Biochemist: The target is a sensory transduction regulator from the TACK group.

Target sequence: MGLDEVEEILEEEGIDYRRVERAVITSFREGEVSYMLVILSDEEMTFIVGKTEPPLLADEELAKELLEENFKMNFASYQLGEDGEVLVTSFVRNKCIKQSFRRNFYATLSFLRKLGERIAS

Starting nanobody: EVQLQESGGGLVQAGGSLRLSCAASGSISSFAAMGWYRQAPGKQREVVAVIYFNGFIDYVDSVKGRFTISRDNAKNTVYLQMNSLKPEDTAVYYCNVVDLSRGGTQEWGKGTLVTVSS

Structure prediction before any mutation:
Amino acid sequence: MGLDEVEEILEEEGIDYRRVERAVITSFREGEVSYMLVILSDEEMTFIVGKTEPPLLADEELAKELLEENFKMNFASYQLGEDGEVLVTSFVRNKCIKQSFRRNFYATLSFLRKLGERIAS
Amino acid sequence: EVQLQESGGGLVQAGGSLRLSCAASGSISSFAAMGWYRQAPGKQREVVAVIYFNGFIDYVDSVKGRFTISRDNAKNTVYLQMNSLKPEDTAVYYCNVVDLSRGGTQEWGKGTLVTVSS
Repeated sequence: MGLDEVEEILEEEGIDYRRVERAVITSFREGEVSYMLVILSDEEMTFIVGKTEPPLLADEELAKELLEENFKMNFASYQLGEDGEVLVTSFVRNKCIKQSFRRNFYATLSFLRKLGERIAS
Repeated sequence: EVQLQESGGGLVQAGGSLRLSCAASGSISSFAAMGWYRQAPGKQREVVAVIYFNGFIDYVDSVKGRFTISRDNAKNTVYLQMNSLKPEDTAVYYCNVVDLSRGGTQEWGKGTLVTVSS
């Protein structure tokens, strides 16, 4: 249900994606870094989760820095995944996908690009 | 190109357990999803379990509570622990990955046979 609307929006944006069971998956390659996004829905919420390739692994100091950066962020936040990998996460209500998904998707991608600057520098 | 090698299949009595492994030839950090599918004789291949890069897991209803998917990123390996096996679980089990470094292509293993006797 929610993912059908996500797919429609991605098609309107000209973004290639793949549907795998209950997820929509897309990626962007920009130089040496790729940004990988998984979009997942349950009955009420749609989640946008992104990572970089190569992964950015946070030690304790970087994790604290990213947590402090969350205070300044809108529509997305940094999180730690398995083994200390840095993720960027956002969500929208399924009832609000038409109004809010683009904003949250591009916010997620924007913060992923900021992580990419750390890898590329 | 990613190479996938399944192991752990075999013959087991109903109620028994098996653990399947799938080793990838390279780093799994580029995989959006890794999972297990199965194909019984005369049937279409169906999903069993999928784990996404963020740790979210999806199971087909018929295996919930009996099967557990997991991964070990350091070993580039995904596992399927199969408990309380039933004759209806008899199938060839295939490892599958979605590799975003190759444009989101799916890669398949050769499969491993699981036979559950009654």

Structural biologist: All structures and outcomes here are predicted rather than measured, so real binding may differ.

Biochemist: Numbering sequentially along each chain, what does the nanobody's CDR3 edit p.Gln106Glu do?

Structural biologist: Computed binding is essentially unchanged, so the starting design remains the incumbent. Glutamine only grazes target Arg18, while glutamate forms a salt bridge with it. Binder Ser29 also loses contact with target Pro55, which may offset any gain.

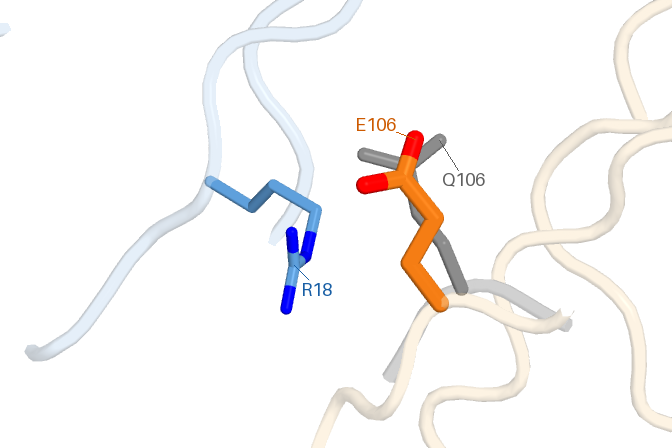
The p.Gln106Glu edit, with the old side chain gray, the new one orange and target Arg18 blue. Dashes in these pictures mark polar contacts in a single prediction; the text follows the consensus of the predictions, so the two can differ.

Biochemist: And p.Leu100Met, also in CDR3?

Structural biologist: It is predicted to strengthen binding and is carried forward. Leucine rests against target Ile25, Ser27 and Met36, and methionine keeps only the hydrophobic partners, Ile25 and Met36. Its flexible chain may fit them more comfortably.

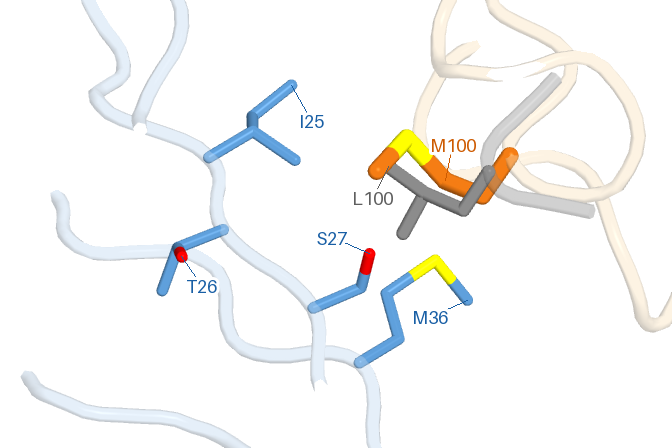
The p.Leu100Met edit beside target Ile25, Ser27 and Met36.

Biochemist: What about p.Ala33Tyr in CDR1?

Structural biologist: The modelled interaction gets weaker, so alanine stays. It has no stable partner, whereas tyrosine reaches target Val20. Elsewhere, binder Ser30 gains target Glu53, but binder Phe53 loses target Leu87, suggesting that the bulky ring disturbs the surrounding fit.

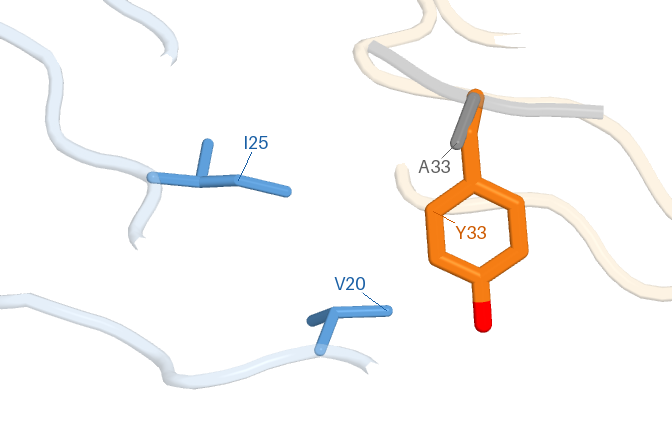
The p.Ala33Tyr edit with target Val20 and Ile25.

Biochemist: How does p.Gly104Val fare in CDR3?

Structural biologist: Computed binding holds about level, and the incumbent stands. Glycine brushes target Arg18, while valine lies against it and makes a backbone hydrogen bond. However, the hydrogen bond from binder Tyr37 to target Glu21 disappears.

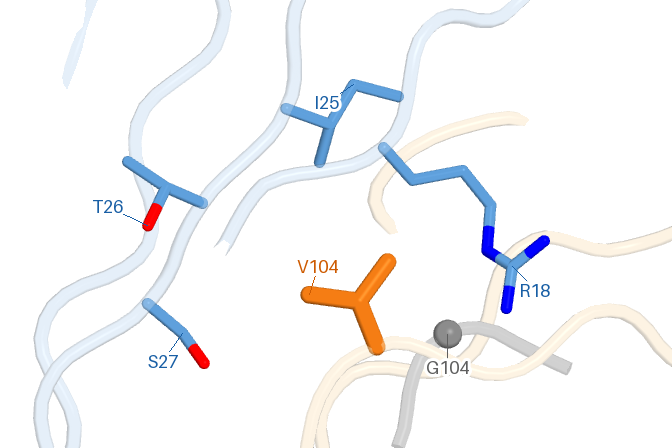
The p.Gly104Val edit near target Arg18, Ile25 and Ser27.

Biochemist: What happens with p.Ser29Tyr in CDR1?

Structural biologist: Predicted binding hardly moves, so serine stays. Both residues make a backbone hydrogen bond to target Lys51 and touch Pro55. Tyrosine trades a hydrogen bond to target Glu53 for one to Asp83 and adds contact with Glu85, apparently an even exchange.

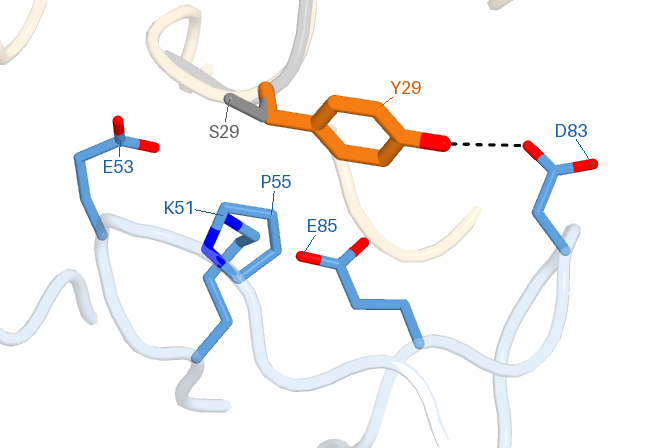
The p.Ser29Tyr edit among target Lys51, Glu53, Pro55, Asp83 and Glu85.

Biochemist: And the p.Gly104Ser variant?

Structural biologist: The modelled interaction is about as strong as before, and the edit is dropped. Serine turns glycine's glancing contact with target Arg18 into hydrogen bonds, and contacts appear elsewhere, but binder Tyr37 again loses target Glu21. Extra contacts need not mean a net gain.

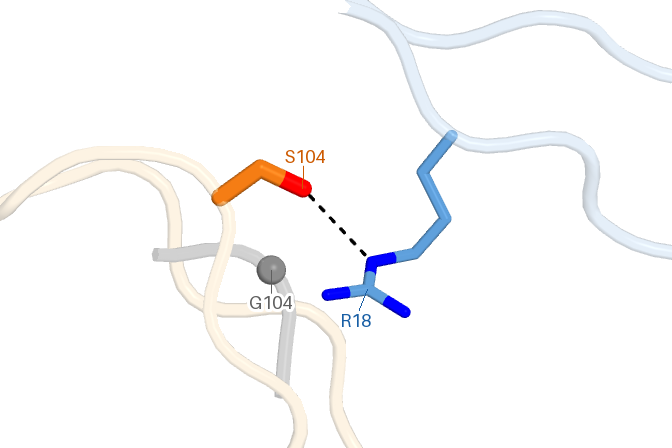
The p.Gly104Ser edit beside target Arg18.

Biochemist: In CDR2, what does p.Phe53Met do?

Structural biologist: Computed binding goes down, so the incumbent stays. Phenylalanine sits in a largely hydrophobic patch of target Met36, Val38, Val49, Gly50, Lys51 and Leu87. Methionine picks up Leu37 there but gives up Val49 and Leu87, which may be the cost.

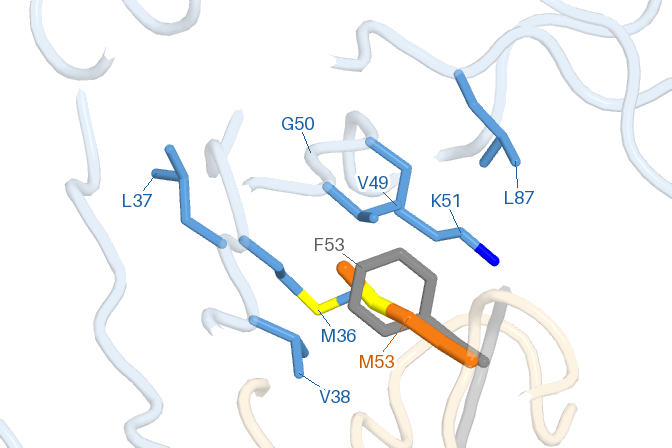
The p.Phe53Met edit with target Met36, Leu37, Val38, Val49 and Leu87.

Biochemist: And p.Phe53Ala?

Structural biologist: This is predicted to weaken binding and is set aside. Alanine scarcely reaches target Met36, Val38 and Lys51 and loses the ring's other partners, including Val49. A methyl group is probably too small to cover the patch.

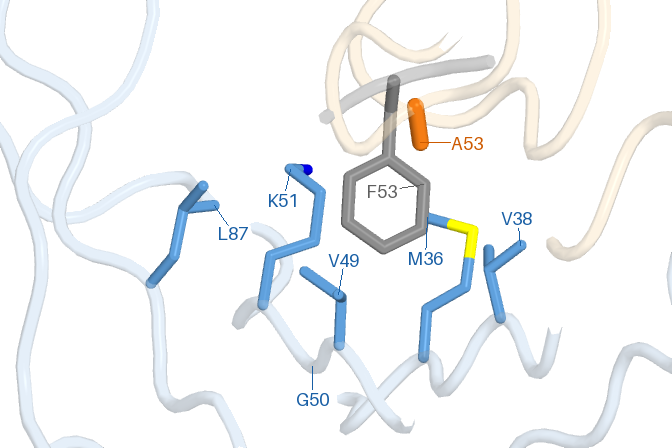
The p.Phe53Ala edit with target Met36, Val38, Val49 and Lys51.

Biochemist: What about p.Phe53Ile?

Structural biologist: The modelled interaction gets stronger, making this variant the incumbent. Of the ring's partners, isoleucine keeps just target Val38 and Val49, and the pose shifts. Binder Ala32 gains target Val38, and binder Tyr52 hydrogen-bonds to the backbone of target Arg22, while binder Ser29 and Asn54 lose some contacts. A compact branched side chain may hold both valines while letting the nanobody settle better.

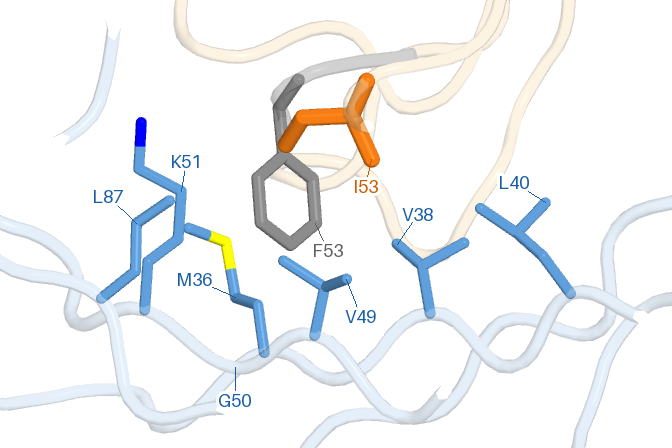
The p.Phe53Ile edit with target Met36, Val38, Leu40 and Val49.

Biochemist: How does p.Ser29Thr compare with that incumbent?

Structural biologist: Computed binding goes up, and the edit is kept. Serine makes a backbone hydrogen bond to target Lys51, yet threonine has no lasting partner. Meanwhile, target Arg18 swaps a hydrogen bond with binder Thr105 for one with the backbone of binder Gly103. These contacts do not clearly explain the gain.

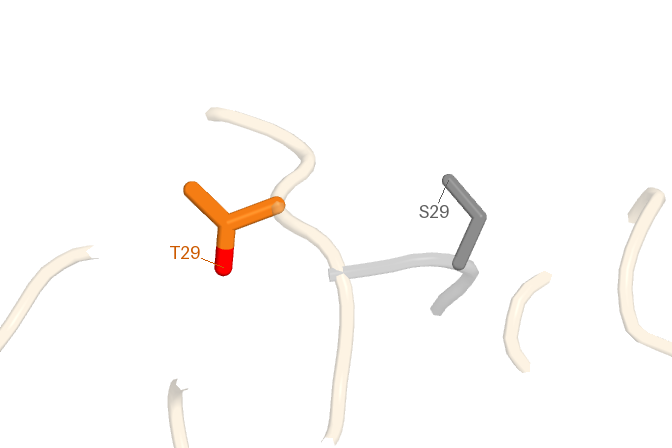
The p.Ser29Thr edit, with the old binder laid onto the new pose and no target residue close enough to draw.

Biochemist: What does p.Gly104Val do in this background?

Structural biologist: It is predicted to weaken binding greatly, so glycine stays. Glycine skims target Arg18, Val20 and Ile25, while valine presses against Arg18 and Ile25 and makes a backbone hydrogen bond to Arg18. Despite other gains, binder Ala32, Phe56 and Asn73 lose their links to target Val38, Arg22 and Glu82, respectively. The same edit is neutral in the earlier background, so the shifted pose may leave less room here.

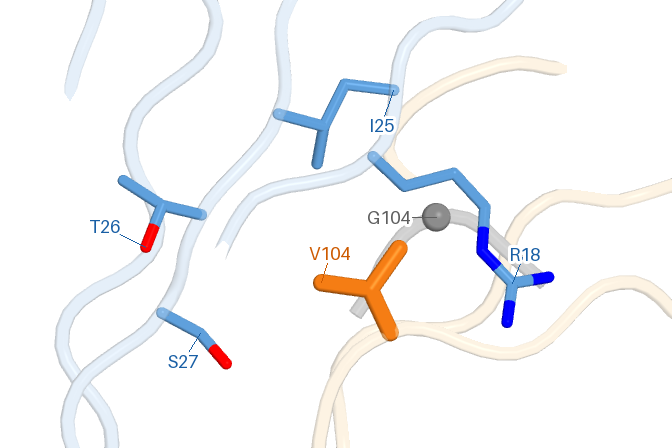
The p.Gly104Val edit with target Arg18, Ile25, Thr26 and Ser27.

Biochemist: And p.Phe56Arg in CDR2?

Structural biologist: Computed binding goes down sharply, and the incumbent stands. Phenylalanine lies against target Arg22 and Phe47, whereas arginine leaves both for Leu40. Among other rearrangements, binder Tyr52 loses its packing against target Arg22. Placing a positive charge near that arginine may add to the cost of losing the ring.

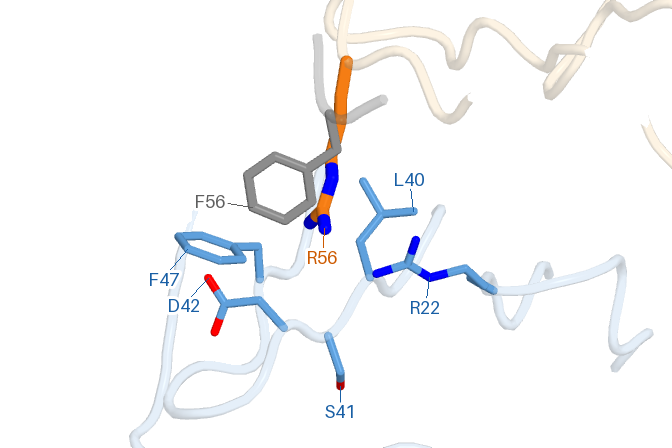
The p.Phe56Arg edit near target Arg22, Leu40 and Phe47.

Biochemist: How does p.Ala33Tyr behave on the current incumbent?

Structural biologist: The modelled interaction gets much weaker, so the edit is discarded. Alanine still has no regular partner, and tyrosine reaches target Val20 and Glu21. But binder Ala32, Phe56 and Gly103 lose target Val38, Arg22 and Arg18, respectively. In both backgrounds, the ring seems to unsettle contacts elsewhere.

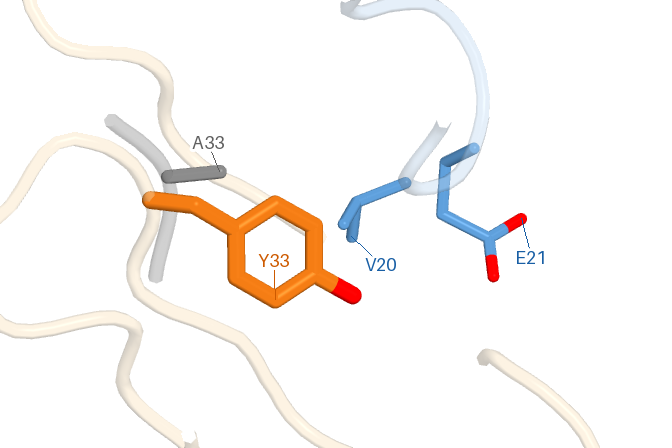
The p.Ala33Tyr edit beside target Val20 and Glu21.

Biochemist: What about p.Phe56Tyr?

Structural biologist: This variant is predicted to weaken binding and is not kept. Tyrosine retains target Phe47 and hydrogen-bonds to Asp42, but loses Arg22. The new polar contact apparently cannot replace a ring lying against that arginine.

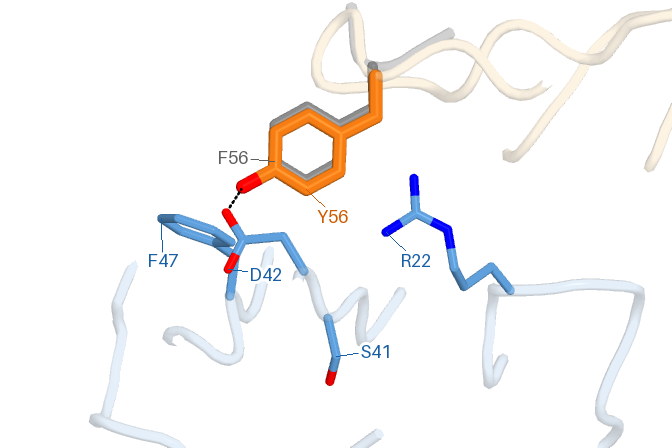
The p.Phe56Tyr edit with target Arg22, Asp42 and Phe47.

Biochemist: And p.Phe56Ile?

Structural biologist: Computed binding goes down, leaving phenylalanine in place. Isoleucine touches target Phe47 but not Arg22. Every replacement tried here loses Arg22, which suggests that spanning both residues is what matters.

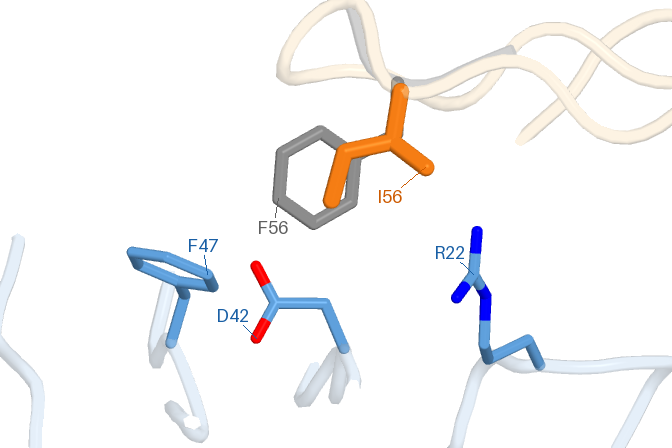
The p.Phe56Ile edit beside target Arg22, Asp42 and Phe47.

Biochemist: What does p.Asn54Asp do in CDR2?

Structural biologist: The modelled interaction gets far weaker, so asparagine stays. Both side chains touch target Leu40, but binder Phe56 loses target Phe47. Since their shapes are similar, the likely cost is putting a charge against a hydrophobic surface.

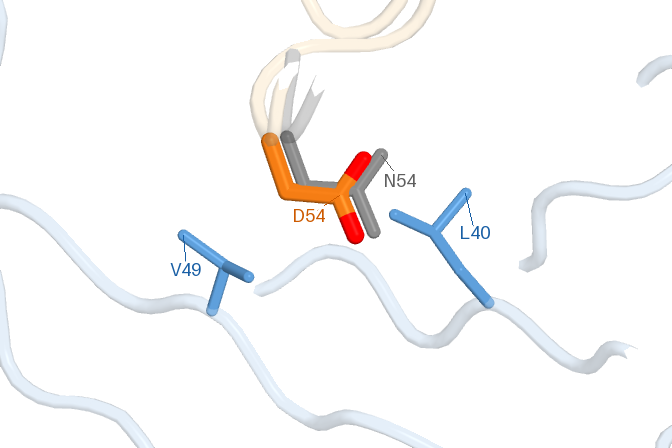
The p.Asn54Asp edit with target Leu40 and Val49.

Biochemist: Which design comes out best overall?

Structural biologist: The one carrying p.Ser29Thr/p.Phe53Ile/p.Leu100Met, which is predicted to bind far more strongly than the starting nanobody.

Its sequence is: EVQLQESGGGLVQAGGSLRLSCAASGSITSFAAMGWYRQAPGKQREVVAVIYINGFIDYVDSVKGRFTISRDNAKNTVYLQMNSLKPEDTAVYYCNVVDMSRGGTQEWGKGTLVTVSS

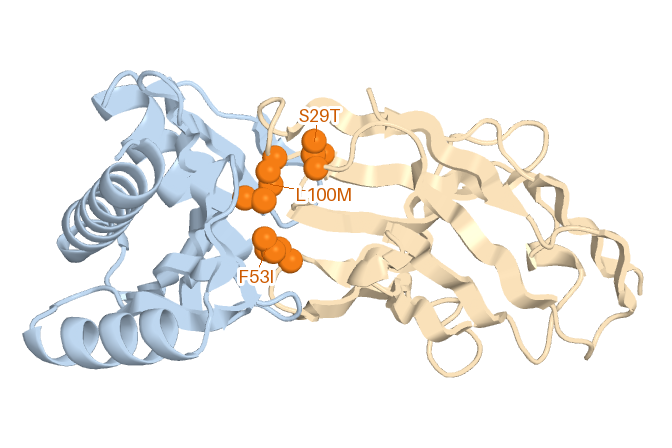
The final complex, with the target pale blue, the binder pale orange and the side chains that differ from the start as orange spheres.

Biochemist: So what does this target want from a binder?

Structural biologist: The predictions favor well-fitted hydrophobic side chains over the target's strands. In the confidently modelled final interface, branched Ile53 covers target Val38 and Val49, flexible Met100 meets target Met36, Val38 and Lys51, and aromatic Phe56 spans target Arg22 and Phe47. Binder Ala32, Tyr52 and Val98 extend that surface.

Polar contacts surround it, including salt bridges from binder Asp58 to target Arg22 and from binder Arg71 to target Glu82, though no edit tests them.

Elsewhere on the binder, the predictions favor threonine at 29, small alanine at 33, neutral asparagine at 54 and glycine at 104. They argue against tyrosine at 33, methionine or alanine at 53, a negative charge at 54, replacements at 56 that give up target Arg22 and, in the final pose, valine at 104.